A phenylalanine on a helix of the target, a DUF493 domain-containing protein from unclassified Flavobacteriaceae, lies between two helices of this 92-residue minibinder and is touched by both. Nearby, the target's strands present a mix of hydrophobic, polar and basic side chains.

Target: MSLNANNDEFYSRFHEQLKKSQSWPGKYMFKFILKSNHTDINKLKDFFKKFKKKISIRSSSKENYISITITVSLISSQDVILTYKKVSKIKGIIMI

Starting binder: SIEEKIESALIGLAFYRRPPTKKELKKYIKGAEKVLKTKKLSKKYKKRAKFVLLLAKKFLEAKKFPTEKEREDKIEEIEVKYAKKIQEVINQ

Predicted starting complex, target first:
């Protein structure tokens, strides 16, 4: 029986560190790695379209991947954790 | 605990607000090396400690470049190269 206790434990610890590392409301920088020039970019942009944000896109030196930085103004650290959990369901996106 | 220290280092390397400093990277390296000498470390945390060590050393090497742009470019290269592994380690 494999469960995501390790994943939940990781996000719980991440949340605690995030609460301590900065004040809220505040800005958080999401970084995503995905294959270039694909519909996955649009899915990610659509996900964040309601957020007050700045988006920066950079192609890697290997043209197979792009790096997308989305800096978002969020009310709480919990919003960051919830966002990671929701975006993790989008295929082809690697979160870092 | 030892597990908490490994997890905190992994978070600092993968989800930082700003790149870790030289001092922080050296701390992560020393911590991971000490943890890897612990005989009662689970397979999961041994793998995570080895990955922390690898990644922190790569980021420390990036700090050797003379300009901020070169350092940022090298760090991004490392992040792209290890992005899938970062995700695998976190989701285990």
């Amino acid at each position: 029986m494999s469960l995501n206790a390790n994943n939940d434990e990781f996000y719980s610890r991440f949340h605690e560190q995030l609460k301590k590392s900065q004040s809220w409301p505040g800005k958080y920088m999401f970084k995503f790695i995905l294959k270039s020039n694909h519909t996955d970019i649009n899915k990610l942009k659509d996900f964040f379209k309601k957020f007050k944000k700045k988006i920066s896109i950079r192609s890697s030196s290997k043209e197979n991947y792009i790096s997308i930085t989305i800096t978002v103004s969020l009310i709480s650290s919990q919003d960051v954790i919830l966002t990671y959990k929701k975006v993790s369901k989008i295929k082809g996106i690697i979160m870092i | 605990s030892i597990e908490e220290k490994i997890e905190s280092a992994l978070i600092g390397l993968a989800f930082y607000r700003r790149p870790p400093t030289k001092k922080e990277l050296k701390k992560y390296i020393k911590g991971a090396e000490k943890v890897l000498k612990t005989k009662k470390l689970s397979k999961k945390y041994k793998k995570r400690a080895k990955f922390v060590l690898l990644l922190a050393k790569k980021f420390l090497e990036a700090k050797k470049f003379p300009t901020e742009k070169e350092r940022e470019d090298k760090i991004e290269e490392i992040e792209v190269k290890y992005a899938k592994k970062i995700q695998e380690v976190i989701n285990q």

All structures and binding outcomes here are computed, not measured. Each step mutates the binder and is compared with the parent sequence, the best design up to that point.

## Step 1: Ala83Met/Gln92Ile

Ala83 in binder helix 4 rests against target Ile33 and Ile94, while the backbone of the terminal Gln92 hydrogen-bonds to target Asn6. Predicted binding is about unchanged, so the parent stays. The pose shifts: Ile92 meets target Phe10 and Tyr11, Met83 only grazes Ile94, and a salt bridge to target Arg58 disappears. Gains and losses may cancel.

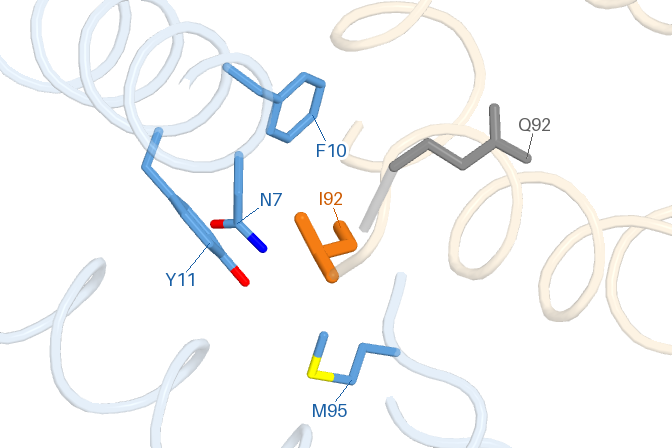
Gln92Ile near target Phe10 and Tyr11, with the old binder overlaid on the new pose (old side chain gray, new orange, target blue). Each close-up shows one of several predicted models, with close polar atoms joined by dashes; the text follows the consensus of the predictions, so the two can differ.

## Step 2: Glu76Asp

Glu76 in helix 4 salt-bridges to target Arg58 and hydrogen-bonds to Ser67. Shortening it makes no real difference to predicted binding. Asp76 gives up Ser67 but pairs with target Lys31 as well as Arg58, apparently an even trade.

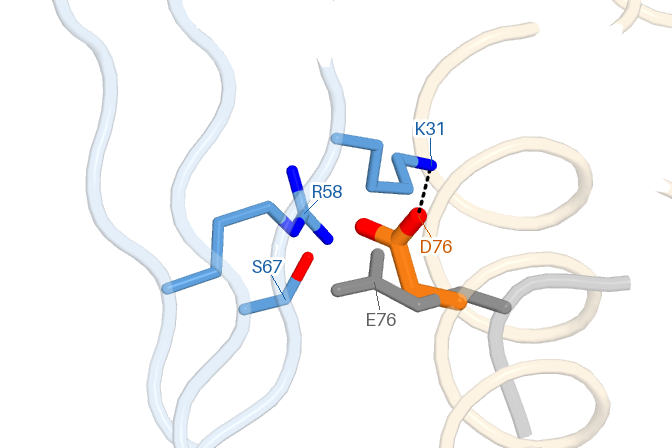
Glu76Asp with target Lys31, Arg58 and Ser67.

## Step 3: Ser8Tyr

Ser8 in helix 1 hydrogen-bonds to target Gln17. The mutant is predicted to bind about as well. Tyrosine lies against Gln17 instead, and that packing may offset the lost bond.

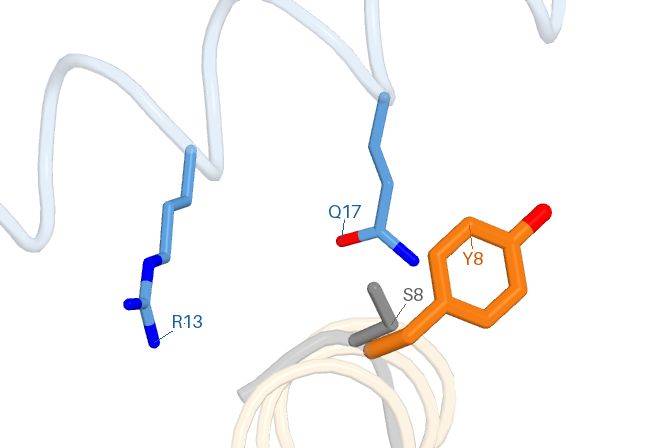
Ser8Tyr with target Arg13 and Gln17.

## Step 4: Asp73Val

Asp73 in helix 4 forms a salt bridge with target Arg58. Predicted binding holds steady, although valine hardly reaches the arginine. The bridge may be dispensable because binder Glu76 also pairs with Arg58.

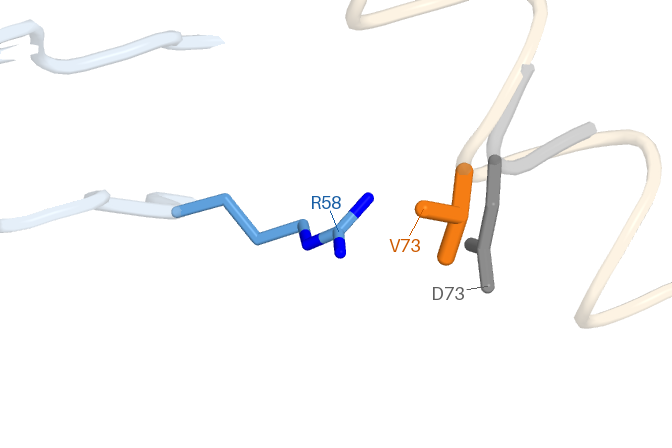
Asp73Val with target Arg58.

## Step 5: Ile11Ala

Ile11 in helix 1 nestles among target Phe10, Arg13, Phe14 and Gln17. This mutation is predicted to weaken binding and is dropped. Alanine reaches only the phenylalanines, probably leaving a hydrophobic site underfilled.

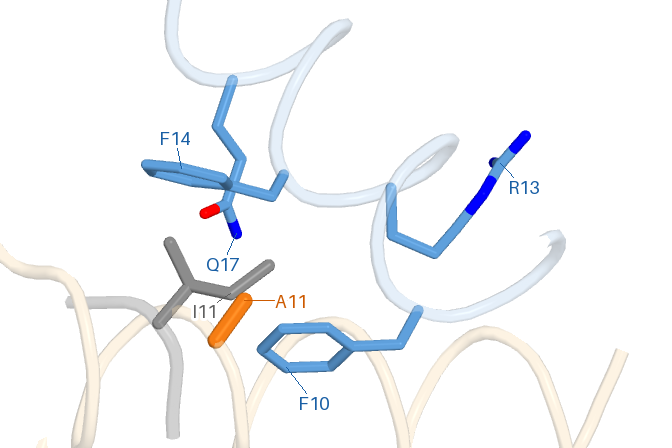
Ile11Ala with target Phe10, Arg13, Phe14 and Gln17.

## Step 6: Ala83Arg

Ala83 sits against target Ile33 and Ile94. With arginine there, the design is predicted to bind more weakly. No reliable pose emerges, so its contacts are unknown, but a long, charged side chain plausibly suits these isoleucines poorly.

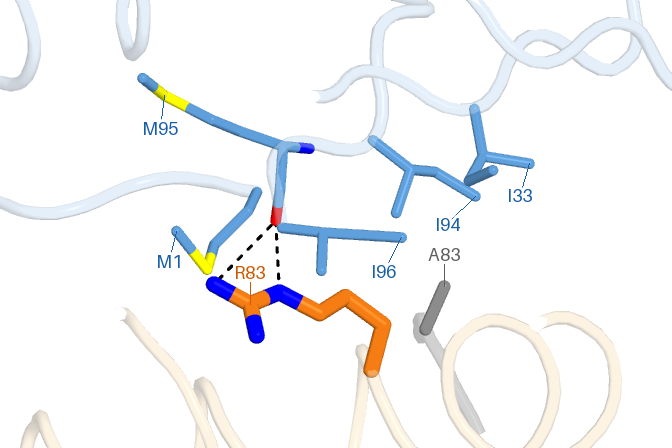
Ala83Arg with target Ile33, Ile94, Met95 and Ile96.

## Step 7: Val80Ala

Val80 in helix 4 leans on target Tyr65. Trimming it leaves predicted binding much the same. Ala80 merely brushes target Ile33, suggesting that the tyrosine contact contributes little.

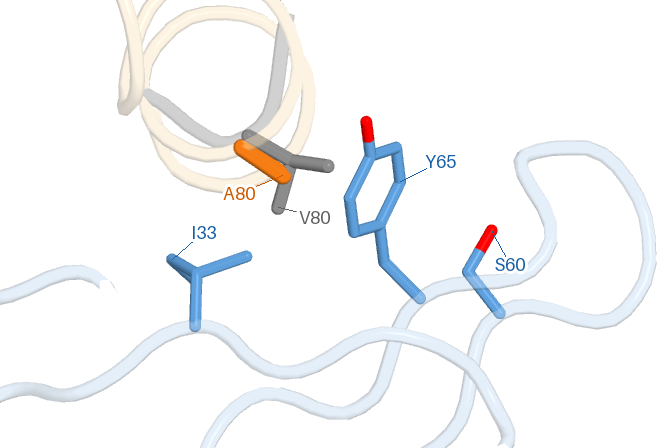
Val80Ala with target Ile33, Ser60 and Tyr65.

## Step 8: Glu4Arg

Glu4 in helix 1 lies along target Arg13 and salt-bridges to it. Reversing the charge has little predicted effect. Arg4 still touches Arg13 despite their like charges, and new contacts elsewhere, including binder Arg17 with the target Met29 backbone, may compensate.

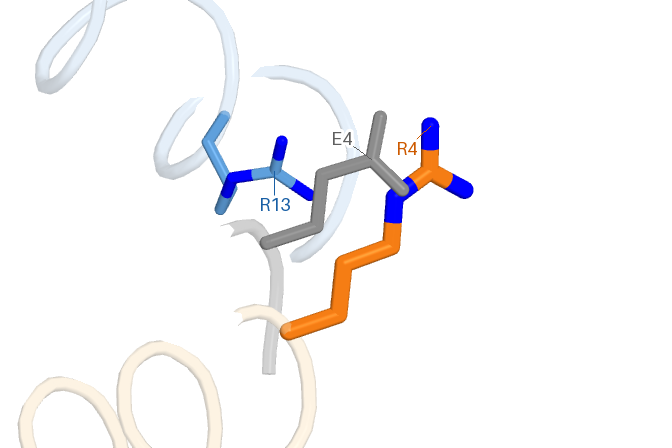
Glu4Arg with target Arg13.

## Step 9: Glu76Leu

Glu76 makes polar contacts with target Arg58 and Ser67. The leucine variant is predicted to bind comparably, so the starting design remains the parent. Leu76 packs against target Arg58 and Ser60, which suggests that nonpolar contact can replace charge pairing here.

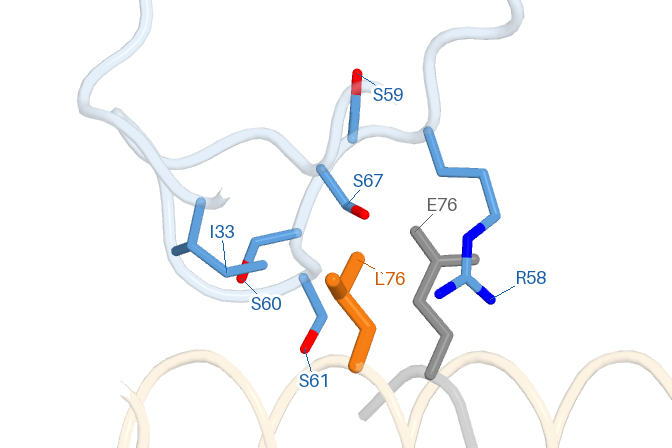
Glu76Leu with target Arg58, Ser60 and Ser67.

## Step 10: Lys44Arg/Glu76Phe

Lys44 in helix 3 hydrogen-bonds to target Asn6, and Glu76 engages target Arg58 and Ser67. Together the mutations are predicted to strengthen binding, and both enter the parent sequence. Arg44 bonds to the Asn6 backbone and salt-bridges to target Glu9, while Phe76 covers target Arg58, Ser59, Ser60 and Ser67. Small serines may leave room for a flat ring, but either mutation could account for the gain.

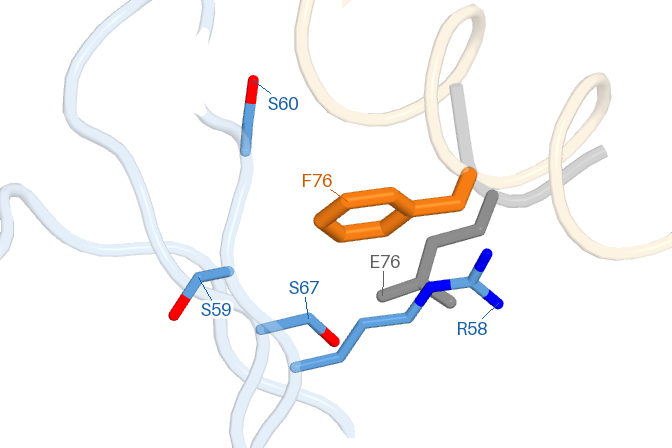
Glu76Phe with target Arg58, Ser59, Ser60 and Ser67.

## Step 11: Ser8Asp

Ser8 hydrogen-bonds to target Gln17. The new design is predicted to bind more tightly and becomes the parent. Aspartate keeps that bond and adds a salt bridge to target Arg13, a likely advantage over both serine and tyrosine.

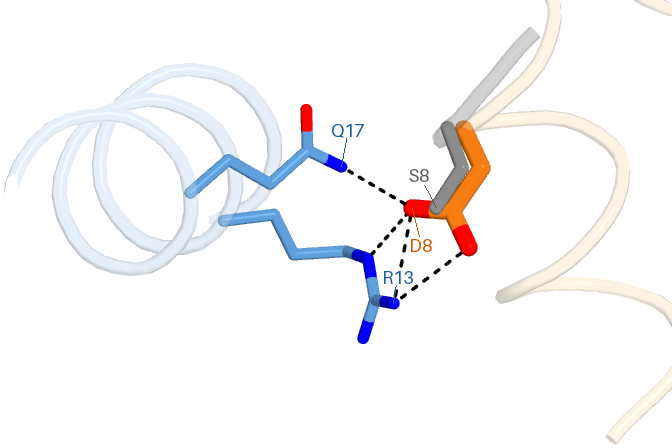
Ser8Asp with target Arg13 and Gln17.

## Step 12: Tyr82Ile

Tyr82 in helix 4 has no consistent contact with the target. Replacing it is predicted to weaken binding, so tyrosine stays. Ile82 reaches target Ile96, but hydrogen bonds from binder Arg44 and Lys84 vanish. The tyrosine may help hold the binder's helices in position.

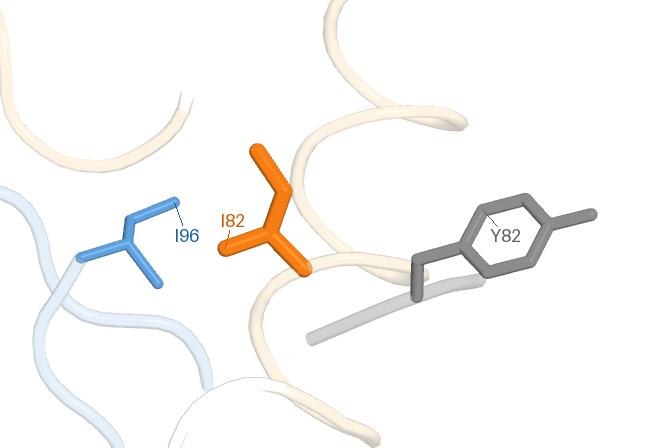
Tyr82Ile with target Ile96.

## Step 13: Phe76Leu

Phe76 spans target Arg58, Ser59, Ser60 and Ser67. Predicted binding hardly moves, and the parent is kept. Leucine retains only the Arg58 contact, so the ring's wider coverage seems optional.

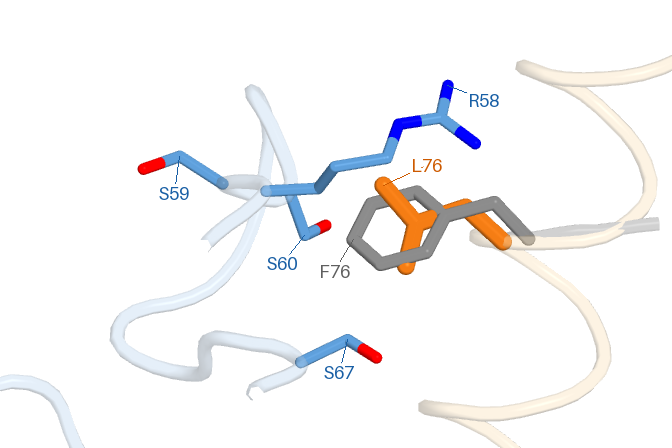
Phe76Leu with target Arg58, Ser59, Ser60 and Ser67.

## Step 14: Asn91Met

In the parent, Asn91 at the end of helix 4 hydrogen-bonds to target Asn7 and, through its backbone, to Asn6. The mutant is predicted to bind more weakly and is set aside. Methionine touches Asn7 without either bond, and binder Leu10 and Phe15 lose some aromatic packing. This edge of the site appears to prefer a polar partner.

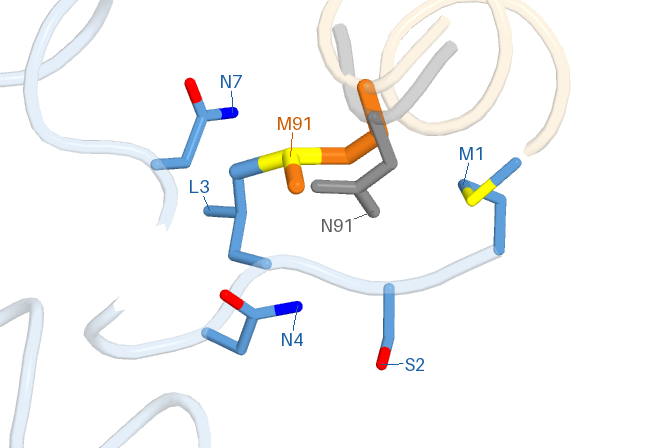
Asn91Met with target Leu3, Asn4 and Asn7.

## Step 15: Asp73Ile/Phe76Ala

Asp73 pairs with target Arg58, and Phe76 lies over that arginine and nearby serines. The combination is predicted to weaken binding sharply. Neither new residue keeps a steady target contact. Valine at 73 and leucine at 76 are tolerated in earlier steps, so the cost may come from alanine's small size or from vacating both positions at once.

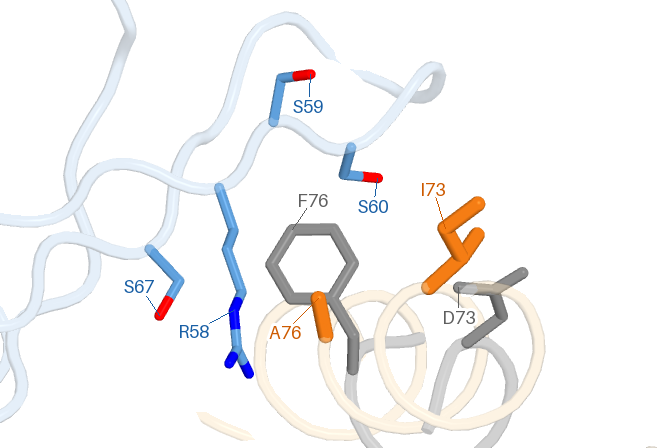
Asp73Ile/Phe76Ala with target Arg58, Ser59, Ser60 and Ser67.

## Step 16: Arg17Gln

Binder Arg17, in a loop, packs against target Tyr28 and Met29 and hydrogen-bonds to Tyr28, Tyr84 and the backbones of Met29 and Ile96. Glutamine is predicted to strengthen binding and is carried forward. It keeps the packing and only the Met29 backbone bond, so the contacts do not explain the gain. A neutral side chain may be cheaper to bury.

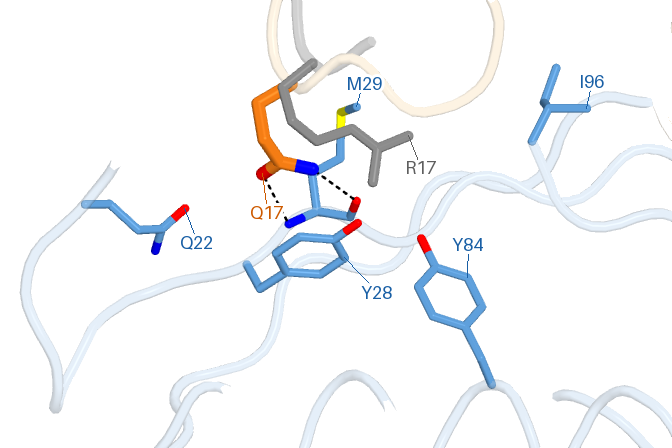
Arg17Gln with target Tyr28, Met29, Tyr84 and Ile96.

## Step 17: Asp73Trp/Ile90Trp

Asp73 salt-bridges to target Arg58, while Ile90 in helix 4 sits on target Phe10 and Tyr11. This pair is predicted to bind far more weakly. Trp73 skims target Arg58 and Ser59, Trp90 trades Tyr11 for target Leu3, and binder Leu10 and Phe15 lose aromatic contacts. Crowding near Phe10 is plausible, though neither mutation is tested alone.

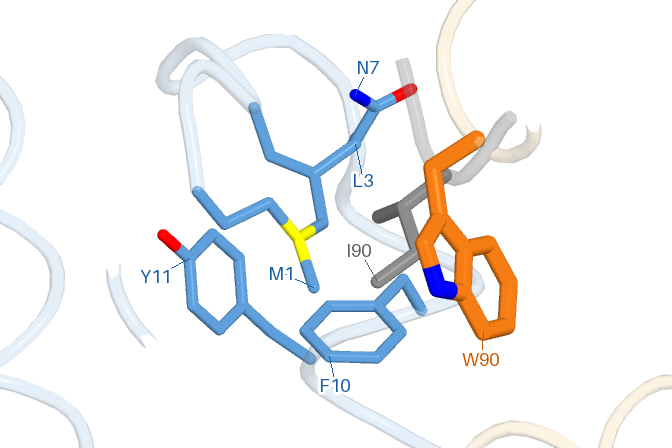
Ile90Trp with target Leu3, Phe10 and Tyr11.

## Step 18: Glu79Tyr/Val80Ile

Glu79 in helix 4 salt-bridges to target Lys31 and touches Ile96, and Val80 contacts target Tyr65. Here the design is predicted to bind much more weakly. Tyr79 keeps only Ile96, Ile80 adds target Ile33, and binder Gln17 loses its bond to target Met29. The missing salt bridge, the added bulk or both could be responsible.

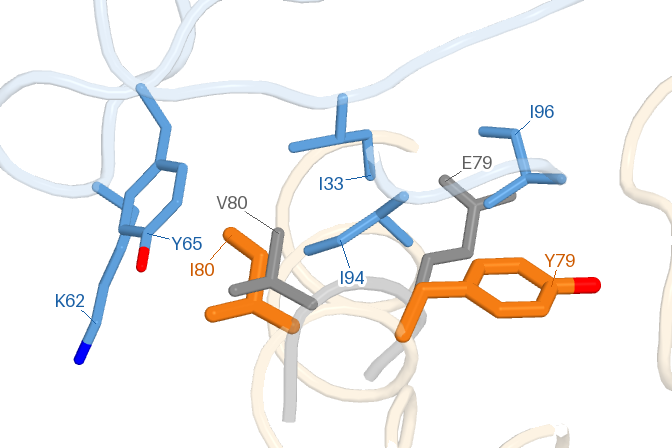
Glu79Tyr/Val80Ile with target Ile33, Tyr65 and Ile96, with the old binder overlaid on the new pose.

## Step 19: Asp73Glu/Lys84Phe

Asp73 pairs with target Arg58, and Lys84 in helix 4 rests on target Ile94. Predicted binding is essentially level, so the parent stands. Glu73 preserves the salt bridge, while Phe84 scarcely meets Ile94 and seems to add little.

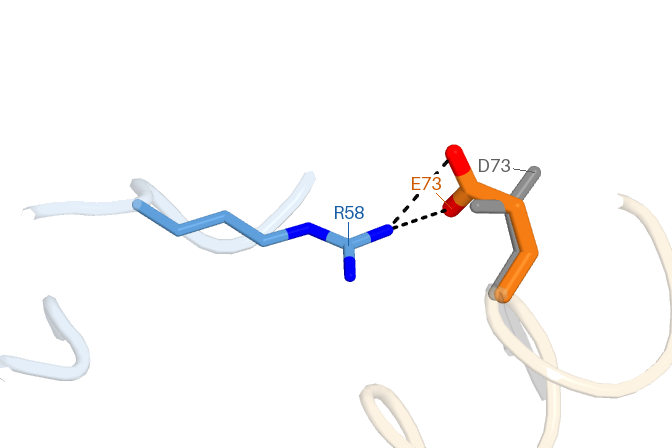
Asp73Glu with target Arg58.

## What the predictions favor

The best design comes from step 16 and carries Ser8Asp/Arg17Gln/Lys44Arg/Glu76Phe. It is predicted to bind far more tightly than the start, with a confidently modelled interface.

Final binder: SIEEKIEDALIGLAFYQRPPTKKELKKYIKGAEKVLKTKKLSKRYKKRAKFVLLLAKKFLEAKKFPTEKEREDKIFEIEVKYAKKIQEVINQ

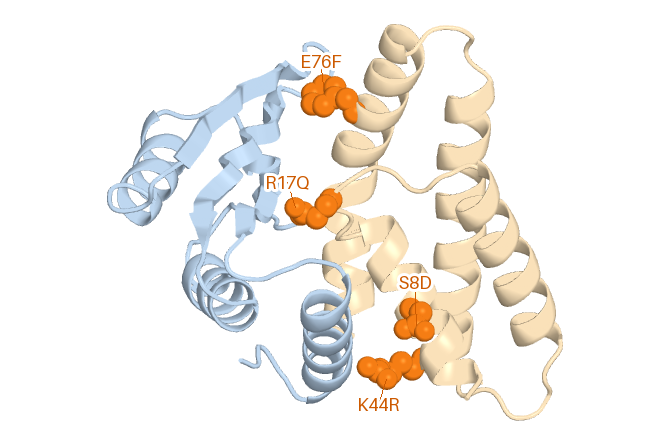
The final complex, with the target pale blue, the binder pale orange and the mutated side chains as orange spheres.

The predictions favor hydrophobic cover for target Phe10, Tyr11 and Phe14, supplied by binder Leu10, Ile11, Phe15 and Ile90. Of these, only Ile11 is tested alone, and it needs more bulk than alanine offers. Around that core, they favor aspartate at binder position 8 for target Arg13 and Gln17, glutamine at 17 for target Tyr28 and Met29, and asparagine at 91 for target Asn7.

Against the target's strands, phenylalanine or leucine at binder position 76 suits Arg58, with the phenylalanine gain seen only alongside Arg44. Binder Ala83 fits against target Ile33 and Ile94, and Glu79 is worth keeping opposite target Lys31, though its role is not isolated. Binder positions 4, 73, 80 and 84 each accept at least one substitution.

The changes to avoid are alanine at 11, isoleucine at 82, arginine at 83 and methionine at 91. The largest predicted losses come from pairs: stripping the contacts at 73 and 76, placing tryptophans at 73 and 90, and enlarging 79 and 80 at the expense of the salt bridge to target Lys31.